The target is a stress-response A/B barrel domain-containing protein from the fungal family Gelatoporiaceae. Its site is a largely helical surface that mixes hydrophobic and polar side chains, bordered by strand and loop residues. The binder is an antibody Fv, made of a heavy and a light variable domain. All structures and outcomes described here are a model's predictions, and none has been checked by experiment.

Target sequence: MTVQHIVIAKFRNDESDEAKEQVFEKLSQLLGGIPAIKDFHVGPPILPGGARGFDFGMTLRFDDTEGFFEYVQHPNHEKIIAYLQPIVKESIAYPVDSPAQSKL

Starting design: VH: EVQLVESGGGVVQPGGSLRLSCVASGFDFDDNGMNWVRQAPGKGLEWVAFVRFEYNLEYYAESVRGRFTISRDDSKNTVFLQMDSLRPEDTAIYYCAKDPDEKGRFLFYFNLEHWGQGTLVTVSS VL: QSALTQPASVSGSPGQSITISCTGTTSDVENNYVISWYQQHPGKAPKAIIFDNDERASGISNRFSGSKFGNTASLTISGLQAEDEADYYCAALPSIRQGLFGGGTKVTVL

Predicted complex (target, then binder):
């Protein structure tokens, strides 16, 4: 079963667009070093007014739950947590088990 | 109301073993991380071990790695600390402490919101 | 090597305000930890007082306040009372593998 991991987060303080871009770049560097992640996206909401106060999100795709657990145990996962802890006030994590895959 | 009750402390010789228990009530045990924290006589607090409920991840202080094992029995709302190869420097009061609910969070912090009364472990000849 | 440095002792008179500092050992941005604070009376278990740098734990008097500026967290006790005489520890999670306590500060009420 494919796993789609959804994370949304709210900053502790208002951040400039430049500061947010630096956060997204750092996260992308760390995520990109995790082989179990087959695809990922990081960025701000397209519709900020509907984002319920969350400032950014990320999606991570894994081939199965084994890949998801490999990601959780990866050293870069620990670095992401340590990087975000002082700058994020609130976060939600929702790993989706996807038995039905998109057919394009 | 949250309650954490430690037991299993006692006097043991160096090289001996001891198993501590912490019985929890008043919260959904399956949703929380559980910690052991110790305090040697006249000293400060030292974190010992943590079990995260999700994925059953276990973490240990370097001073106890390979000698101590944290585990849990969800059917009895109990967390354990198996202590092997005990040394005199392991002499301390051992506290069980509860993190906030972790379900649905990406980030977690060191927030020990509830503590037990502690159980004394003495390692001496 | 991570560490949280606290003064060994702080004293004040009843009714005064006192502040306890908790400082990380490096000035690097990556060591900007999120701090919690614990109170321990002699012979008793520790009790949580502040989470998330500045949020009071349930049931804690508003005389206790937390703040953090840069790499230094502070616990302030206003209107100091005799029952505030205790040991105070800051704590952080510098990595998901390891919790970290400061060395502790003894508060004496004169």
């Amino acid at each position: 079963m494919t796993v789609q991991h959804i994370v949304i987060a709210k900053f502790r303080n208002d951040e400039s667009d430049e500061a947010k871009e630096q956060v997204f770049e750092k996260l992308s560097q760390l995520l990109g070093g995790i082989p179990a992640i087959k695809d990922f996206h990081v960025g701000p909401p397209i519709l900020p007014g509907g984002a319920r106060g969350f400032d950014f999100g990320m999606t991570l795709r894994f081939d199965d739950t084994e890949g998801f657990f490999e990601y959780v145990q990866h050293p870069n996962h620990e670095k992401i947590i340590a990087y975000l802890q002082p700058i994020v006030k609130e976060s939600i994590a929702y790993p989706v088990d996807s038995p039905a895959q998109s057919k394009l | 109301e949250v309650q954490l009750v430690e037991s299993g402390g006692g006097v043991v010789q160096p090289g001996g073993s001891l198993r501590l228990s912490c019985v929890a009530s008043g919260f959904d045990f399956d949703d929380n991380g559980m910690n052991w924290v110790r305090q040697a006589p006249g000293k400060g607090l030292e974190w010992v071990a943590f079990v995260r409920f999700e994925y059953n991840l276990e973490y240990y202080a370097e001073s106890v790695r390979g000698r101590f094992t944290i585990s849990r029995d969800d059917s009895k709302n109990t967390v354990f600390l198996q202590m092997d190869s005990l040394r005199p420097e392991d002499t301390a009061i051992y506290y069980c402490a509860k993190d906030p609910d972790e379900k649905g969070r990406f980030l977690f912090y060191f927030n020990l919101e509830h503590w037990g009364q502690g159980t004394l472990v003495t390692v001496s000849s | 090597q991570s560490a949280l440095t606290q003064p060994a002792s702080v004293s004040g008179s009843p009714g005064q305000s006192i502040t306890i500092s908790c400082t990380g050992t490096t000035s690097d941005v990556e060591n900007n930890y999120v701090i919690s604070w614990y109170q321990q009376h002699p012979g008793k278990a520790p009790k949580a007082i502040i989470f998330d740098n500045d949020e009071r734990a349930s049931g804690i008097s508003n005389r206790f306040s937390g703040s953090k500026f840069g790499n230094t967290a502070s616990l302030t006790i206003s209107g100091l009372q005799a029952e505030d005489e205790a040991d105070y520890y800051c704590a952080a999670l510098p990595s998901i593998r390891q919790g970290l306590f400061g060395g502790g500060t003894k508060v004496t009420v004169l």

Numbering runs sequentially along each chain rather than following an antibody scheme. Binder residues are marked heavy or light, and all others belong to the target.

At the start, heavy Phe106 and heavy Leu107 in CDR-H3 lie against a hydrophobic patch that includes Ile81 and Leu84, while heavy Tyr55 in CDR-H2 meets Phe68, Phe69 and Val72. The light chain supplies the salt bridges: light Asp52 with Arg12 and Lys89, light Glu55 with Lys89, and light Arg97 with Glu78. Each trial mutates the running best and is compared with it.

Trial 1 makes light V34M in CDR-L1, and computed binding goes down sharply. The valine only grazes Arg12, Gln85 and Pro86. With methionine, the model cannot place the antibody reliably, so there are no new contacts to interpret. One possibility is that the longer side chain does not fit the space. The starting design remains the running best.

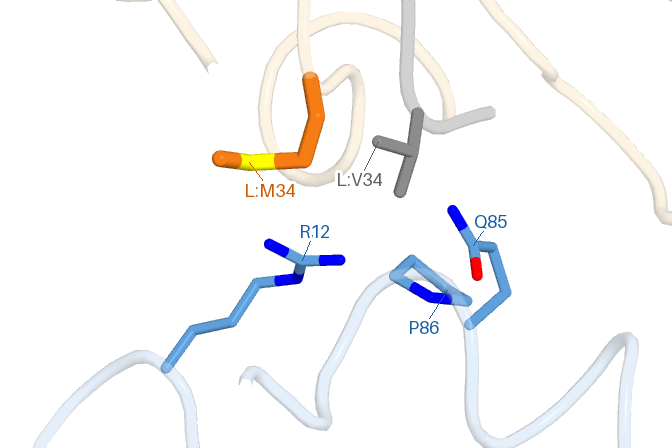
Light V34M near target Arg12, Gln85 and Pro86, with the old side chain in gray, the new one in orange and target residues in blue. Dashes in these pictures mark polar contacts in a single prediction; some don't hold up in repeat predictions, and the text doesn't count them.

Trial 2 combines heavy F29I in CDR-H1 with heavy N56R in CDR-H2, for a predicted gain. Heavy position 29 has no lasting contact with the target in either form, and neither does heavy Asn56. The arginine, however, forms a salt bridge with Glu66, lies against Phe69 and makes a backbone hydrogen bond to Gln73. Its long stem and charged tip suit an aromatic ring beside an acid. Heavy Leu57 also reaches Val72, while some contacts disappear, including that of heavy Tyr55 with Phe69. Arginine is the plausible contributor, but the mutations are not tested apart. Both are carried forward.

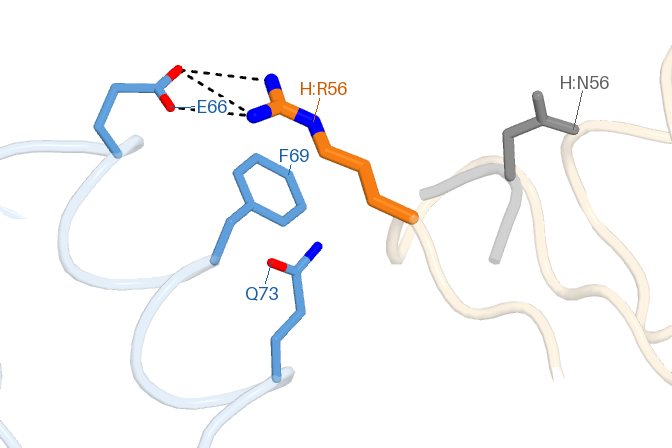
Heavy N56R with target Glu66, Phe69 and Gln73.

Trial 3 introduces heavy Y109L in CDR-H3, and the design is more likely to bind, by the model. In the running best, the tyrosine rests on Gln85 and hydrogen-bonds to Arg12. Leucine keeps the first contact and gives up the second, so the contacts alone do not explain the gain. A smaller nonpolar side chain may simply settle more easily here. The mutation is kept.

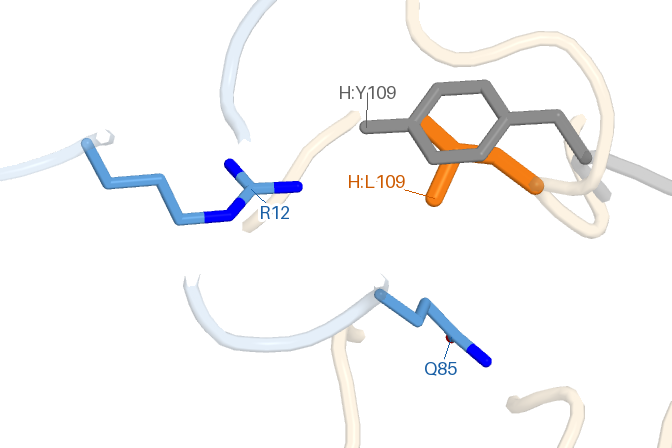
Heavy Y109L beside target Arg12 and Gln85.

Trial 4 pairs heavy F106I in CDR-H3 with light L93R in CDR-L3, and computed binding stays about level. The phenylalanine touches Ile81, Leu84, Gln85 and Val88, whereas isoleucine sits against Ser91 and Ala93. Light position 93 loses its backbone hydrogen bond to Gln85. Meanwhile heavy Leu107 picks up Gln85 and Val88, and heavy Phe108 leaves His77. The contacts seem to be redistributed without net benefit, and neither mutation is retained.

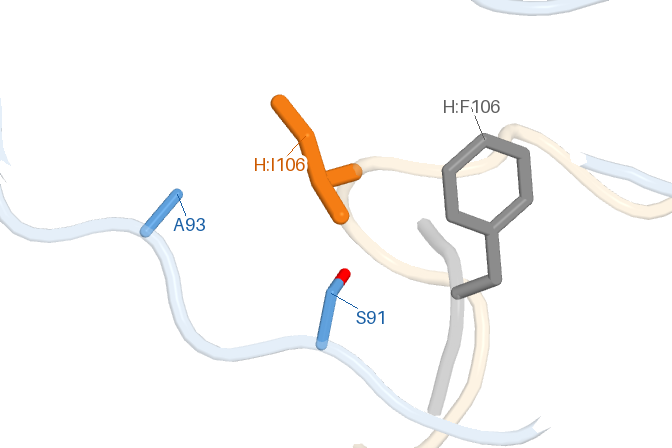
Heavy F106I near target Ser91 and Ala93, with the old binder laid onto the new pose.

Trial 5 takes light L93R with light I96P, both in CDR-L3, and computed binding goes up. Light Arg93 makes the same backbone hydrogen bond to Gln85 as the leucine it replaces. Light Ile96 touches Glu78, and proline touches both Glu78 and Ile81. The salt bridge from light Glu55 to Lys89 is lost. Because proline restricts the backbone, it may hold the loop in a shape that suits the helix, although its effect is not isolated. Both mutations join the running best.

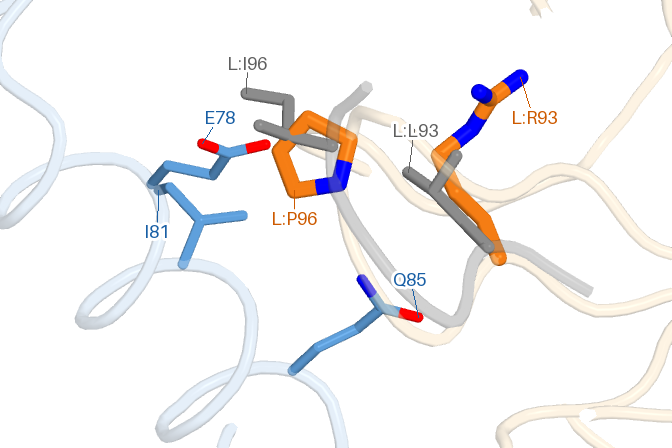
Light I96P and light L93R with target Glu78, Ile81 and Gln85.

Trial 6, heavy L57K in CDR-H2, gives a predicted loss. Leucine rests on Val72 and Gln73. Lysine preserves both contacts and adds a hydrogen bond to the Val72 backbone and a salt bridge with Glu78. Elsewhere, CDR-H3 gains contacts and light Val34 parts from Gln85. The richer contacts do not account for the result. Perhaps stripping water from the charged amine costs more than its new partners repay. Leucine stays.

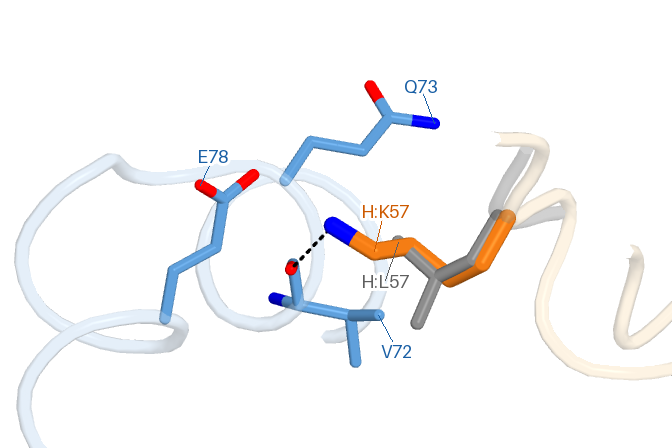
Heavy L57K with target Val72, Gln73 and Glu78.

Trial 7 joins heavy E54D in CDR-H2 to light D52I in CDR-L2, and the predicted loss is large. Either acid at heavy position 54 merely brushes Phe69. Light Asp52, in contrast, pairs with both Arg12 and Lys89, and isoleucine retains only a glancing contact with Arg12. Light Pro96 also loses Ile81. Leaving these basic residues without their acidic partner is the likelier cause, and both mutations are dropped.

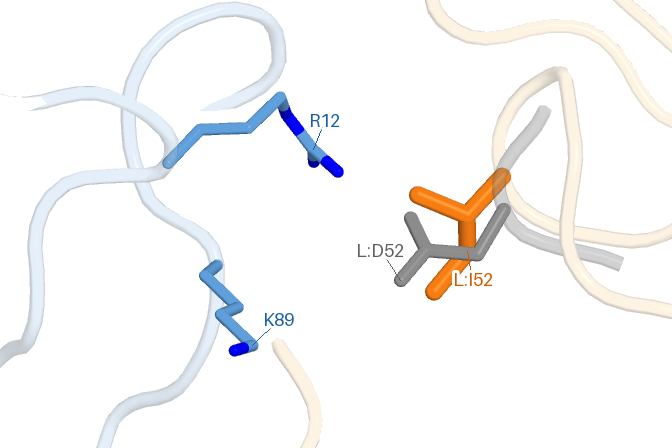
Light D52I beside target Arg12 and Lys89.

Trial 8 makes heavy R56Y and light V34Q, leaving the design much less likely to bind, by the model. Tyrosine still meets Phe69 but lacks the arginine's bonds to Glu66 and Gln73. Light Val34 lies against Arg12 and Gln85, whereas glutamine adds a hydrogen bond to Arg12 and lets go of Gln85. Heavy Tyr55 loses Val72, and heavy Leu57 loses Gln73. Either the missing charge or the added bulk could be responsible. The running best stands.

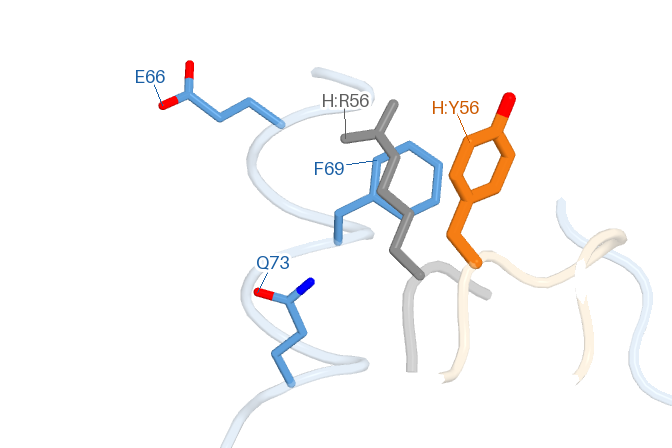
Heavy R56Y with target Glu66, Phe69 and Gln73.

Trial 9 tests heavy G104S in CDR-H3, with essentially no predicted change. Glycine hardly reaches Ser91, while serine forms a backbone-to-backbone hydrogen bond with it. Such a bond replaces bonds to water, which may be why it brings no clear advantage. Glycine is retained.

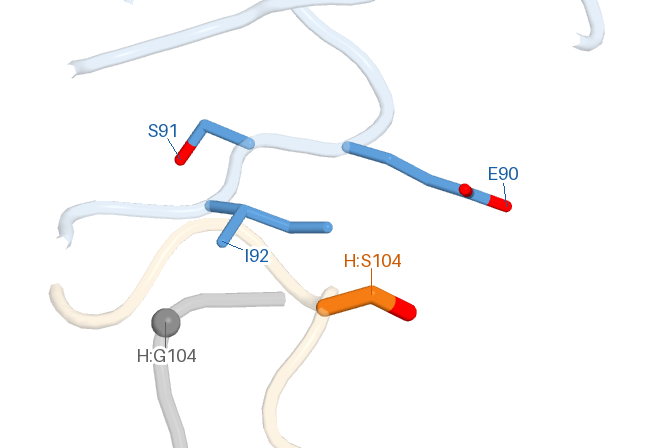
Heavy G104S near target Glu90, Ser91 and Ile92, with the old binder laid onto the new pose.

In trial 10, heavy Y55Q and light R93S together send computed binding far down. The tyrosine sits on Val72, but glutamine only skims Val72 and Phe69. Serine preserves the backbone hydrogen bond from light position 93 to Gln85. Heavy Leu57 loses Gln73, heavy Leu107 replaces heavy Phe108 against Ile81, and light Glu55 regains Lys89. An aromatic ring probably suits the hydrophobic patch better than an amide, though removing the arginine may also matter. Neither mutation is kept.

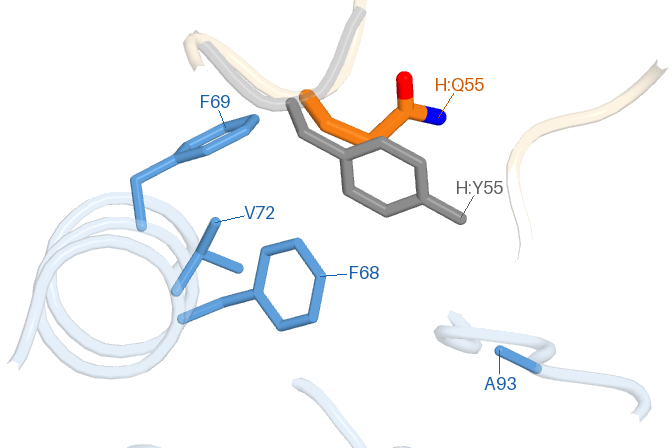
Heavy Y55Q with target Phe68, Phe69, Val72 and Ala93.

Trial 11 combines heavy Y59P in CDR-H2 with light V34L, for a large predicted loss. The tyrosine leans on Glu78, while proline makes no consistent contact and could distort the backbone. Leucine touches Arg12 and Gln85 just as valine does, yet light Asp52 loses its salt bridge with Lys89. Heavy Leu57 also leaves Gln73, although heavy Leu107 gains hydrophobic contacts. The harm could come from either chain, and both mutations are discarded.

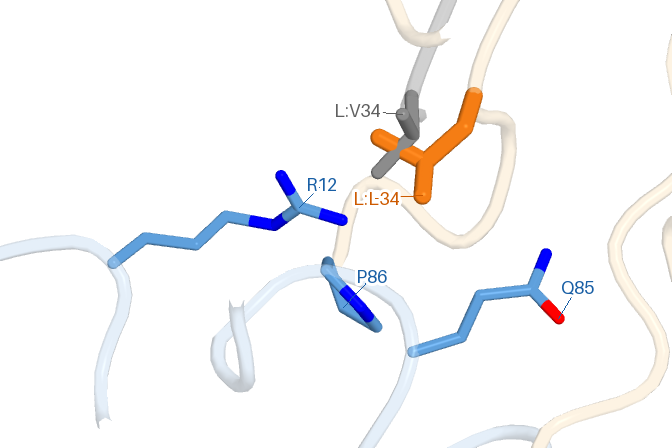
Light V34L near target Arg12, Gln85 and Pro86.

Trial 12 makes light D52V and, in CDR-L3, light R97G, and computed binding goes down. Valine cannot replace the aspartate's salt bridges with Arg12 and Lys89. Glycine gives up both the arginine's packing and its salt bridge at Glu78. Light Val34 gains a contact with Pro86. The result suggests that matching the target's charges matters, without showing how much each position contributes. The running best is unchanged.

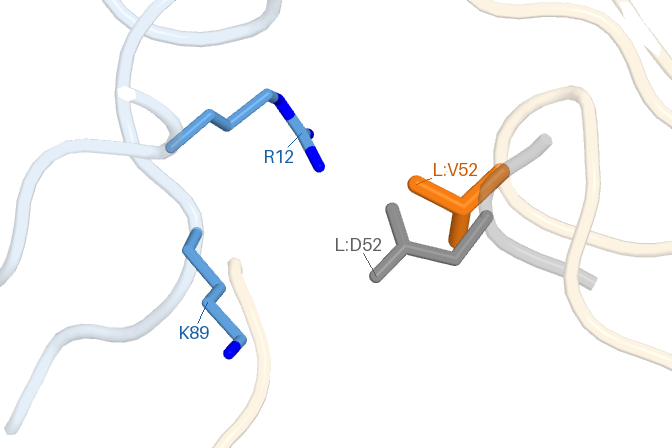
Light D52V beside target Arg12 and Lys89.

With heavy E54Y and heavy R56K, the design in trial 13 is less likely to bind, by the model. Tyrosine, like glutamate, scarcely meets Phe69. Lysine keeps the arginine's charge but loses Glu66 and Phe69 and only brushes Gln73. Heavy Phe106 gains hydrophobic contacts, and light Val34 loses Gln85. Positive charge alone therefore seems insufficient, perhaps because lysine lacks arginine's reach and flat tip, though the tyrosine may share the blame. Both are set aside.

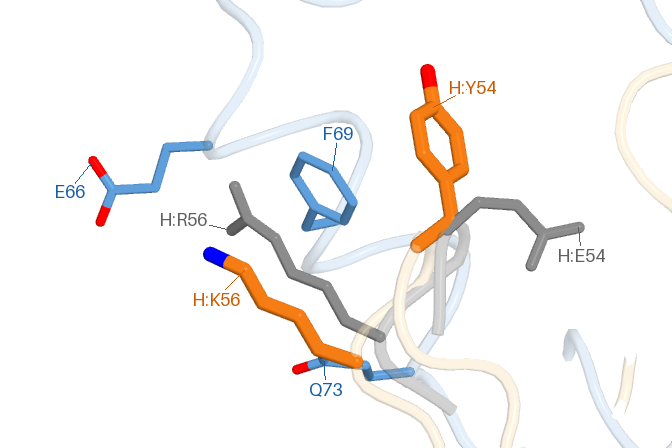
Heavy R56K and heavy E54Y with target Glu66, Phe69 and Gln73.

Trial 14 makes heavy E54A alone, and computed binding holds roughly steady. Both residues have only marginal contact with Phe69, so the glutamate side chain appears to contribute little. That points toward the partner mutations in trials 7 and 13, without proving aspartate or tyrosine harmless here. The alanine is not adopted.

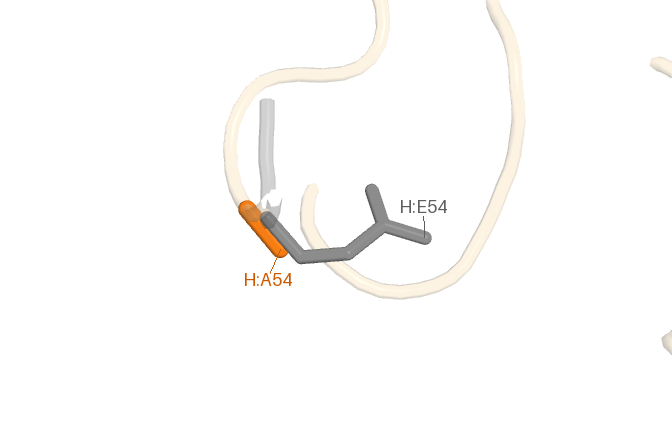
Heavy E54A, with no target residue close enough to be drawn.

Trial 15 couples the reversion heavy R56N with heavy L57H, and the result is a large predicted loss. Asparagine gives up Glu66 and Phe69 and barely reaches Gln73. Histidine stays on Val72 and hydrogen-bonds to its backbone, but loses the leucine's contact with Gln73. New bonds from heavy Phe108 to Gln85 and light Glu55 to Lys89 evidently do not compensate. This fits an important role for the arginine, although histidine may also be costly. Neither is carried forward.

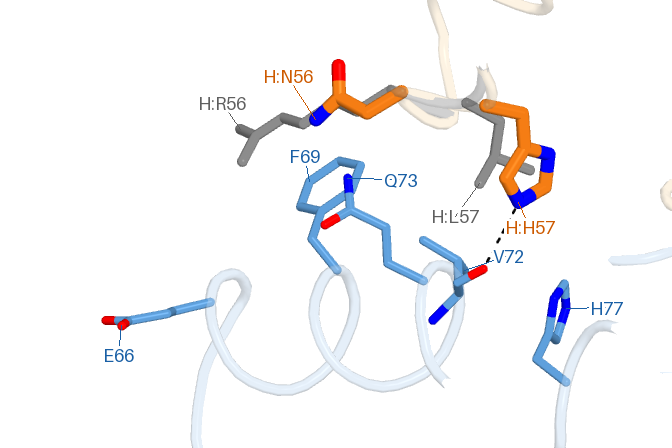
Heavy L57H and heavy R56N with target Glu66, Phe69, Val72, Gln73 and His77.

Trial 16 introduces heavy R56P, and computed binding goes down steeply. The arginine's links to Glu66, Phe69 and Gln73 shrink to a faint touch on Gln73, and heavy Tyr55 comes off Val72, even as CDR-H3 gains packing. This single mutation shows that the position matters in the model, though proline may reshape the loop as well as remove the charge. Arginine stays.

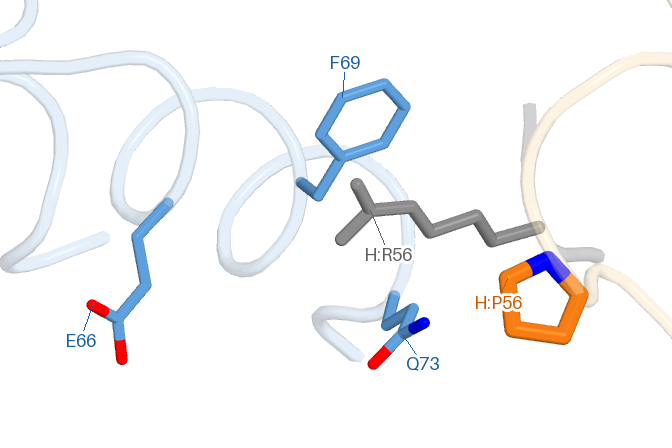
Heavy R56P with target Glu66, Phe69 and Gln73.

The overall best is the design from trial 5, carrying heavy F29I, N56R and Y109L with light L93R and I96P. By the model, it is far more likely to bind than the starting design, and its interface is predicted with confidence.

Final design: VH: EVQLVESGGGVVQPGGSLRLSCVASGFDIDDNGMNWVRQAPGKGLEWVAFVRFEYRLEYYAESVRGRFTISRDDSKNTVFLQMDSLRPEDTAIYYCAKDPDEKGRFLFLFNLEHWGQGTLVTVSS VL: QSALTQPASVSGSPGQSITISCTGTTSDVENNYVISWYQQHPGKAPKAIIFDNDERASGISNRFSGSKFGNTASLTISGLQAEDEADYYCAARPSPRQGLFGGGTKVTVL

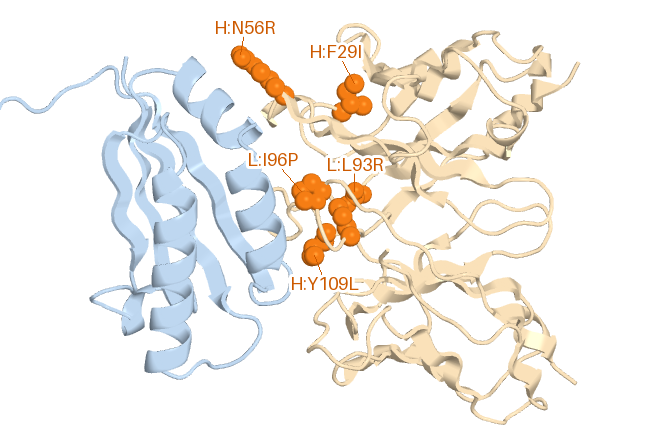
The whole final complex, with the target in pale blue, the binder in pale orange and side chains that differ from the start as orange spheres.

Against this target, the predictions favor well-placed complementary charges: arginine at heavy 56 for Glu66 and neighboring Phe69, aspartate at light 52 for Arg12 and Lys89, and arginine at light 97 for Glu78. Between these, they favor aromatic or nonpolar packing, with heavy Tyr55 and heavy Leu57 on Val72, heavy Tyr59 along Glu78, heavy Phe108 and light Pro96 on Ile81, and heavy Leu109 and a compact light Val34 on Gln85. Several of these preferences rest on paired mutations or on contacts alone, and are correspondingly less certain.

The predictions argue against longer side chains at light 34, hydrophobic replacements for light Asp52, lysine at heavy 57, proline at heavy 56 or 59, and any of the tested substitutes for heavy Arg56. Alanine at heavy 54 and serine at heavy 104 are tolerated without benefit, and an extra hydrogen bond or salt bridge does not by itself bring a predicted gain.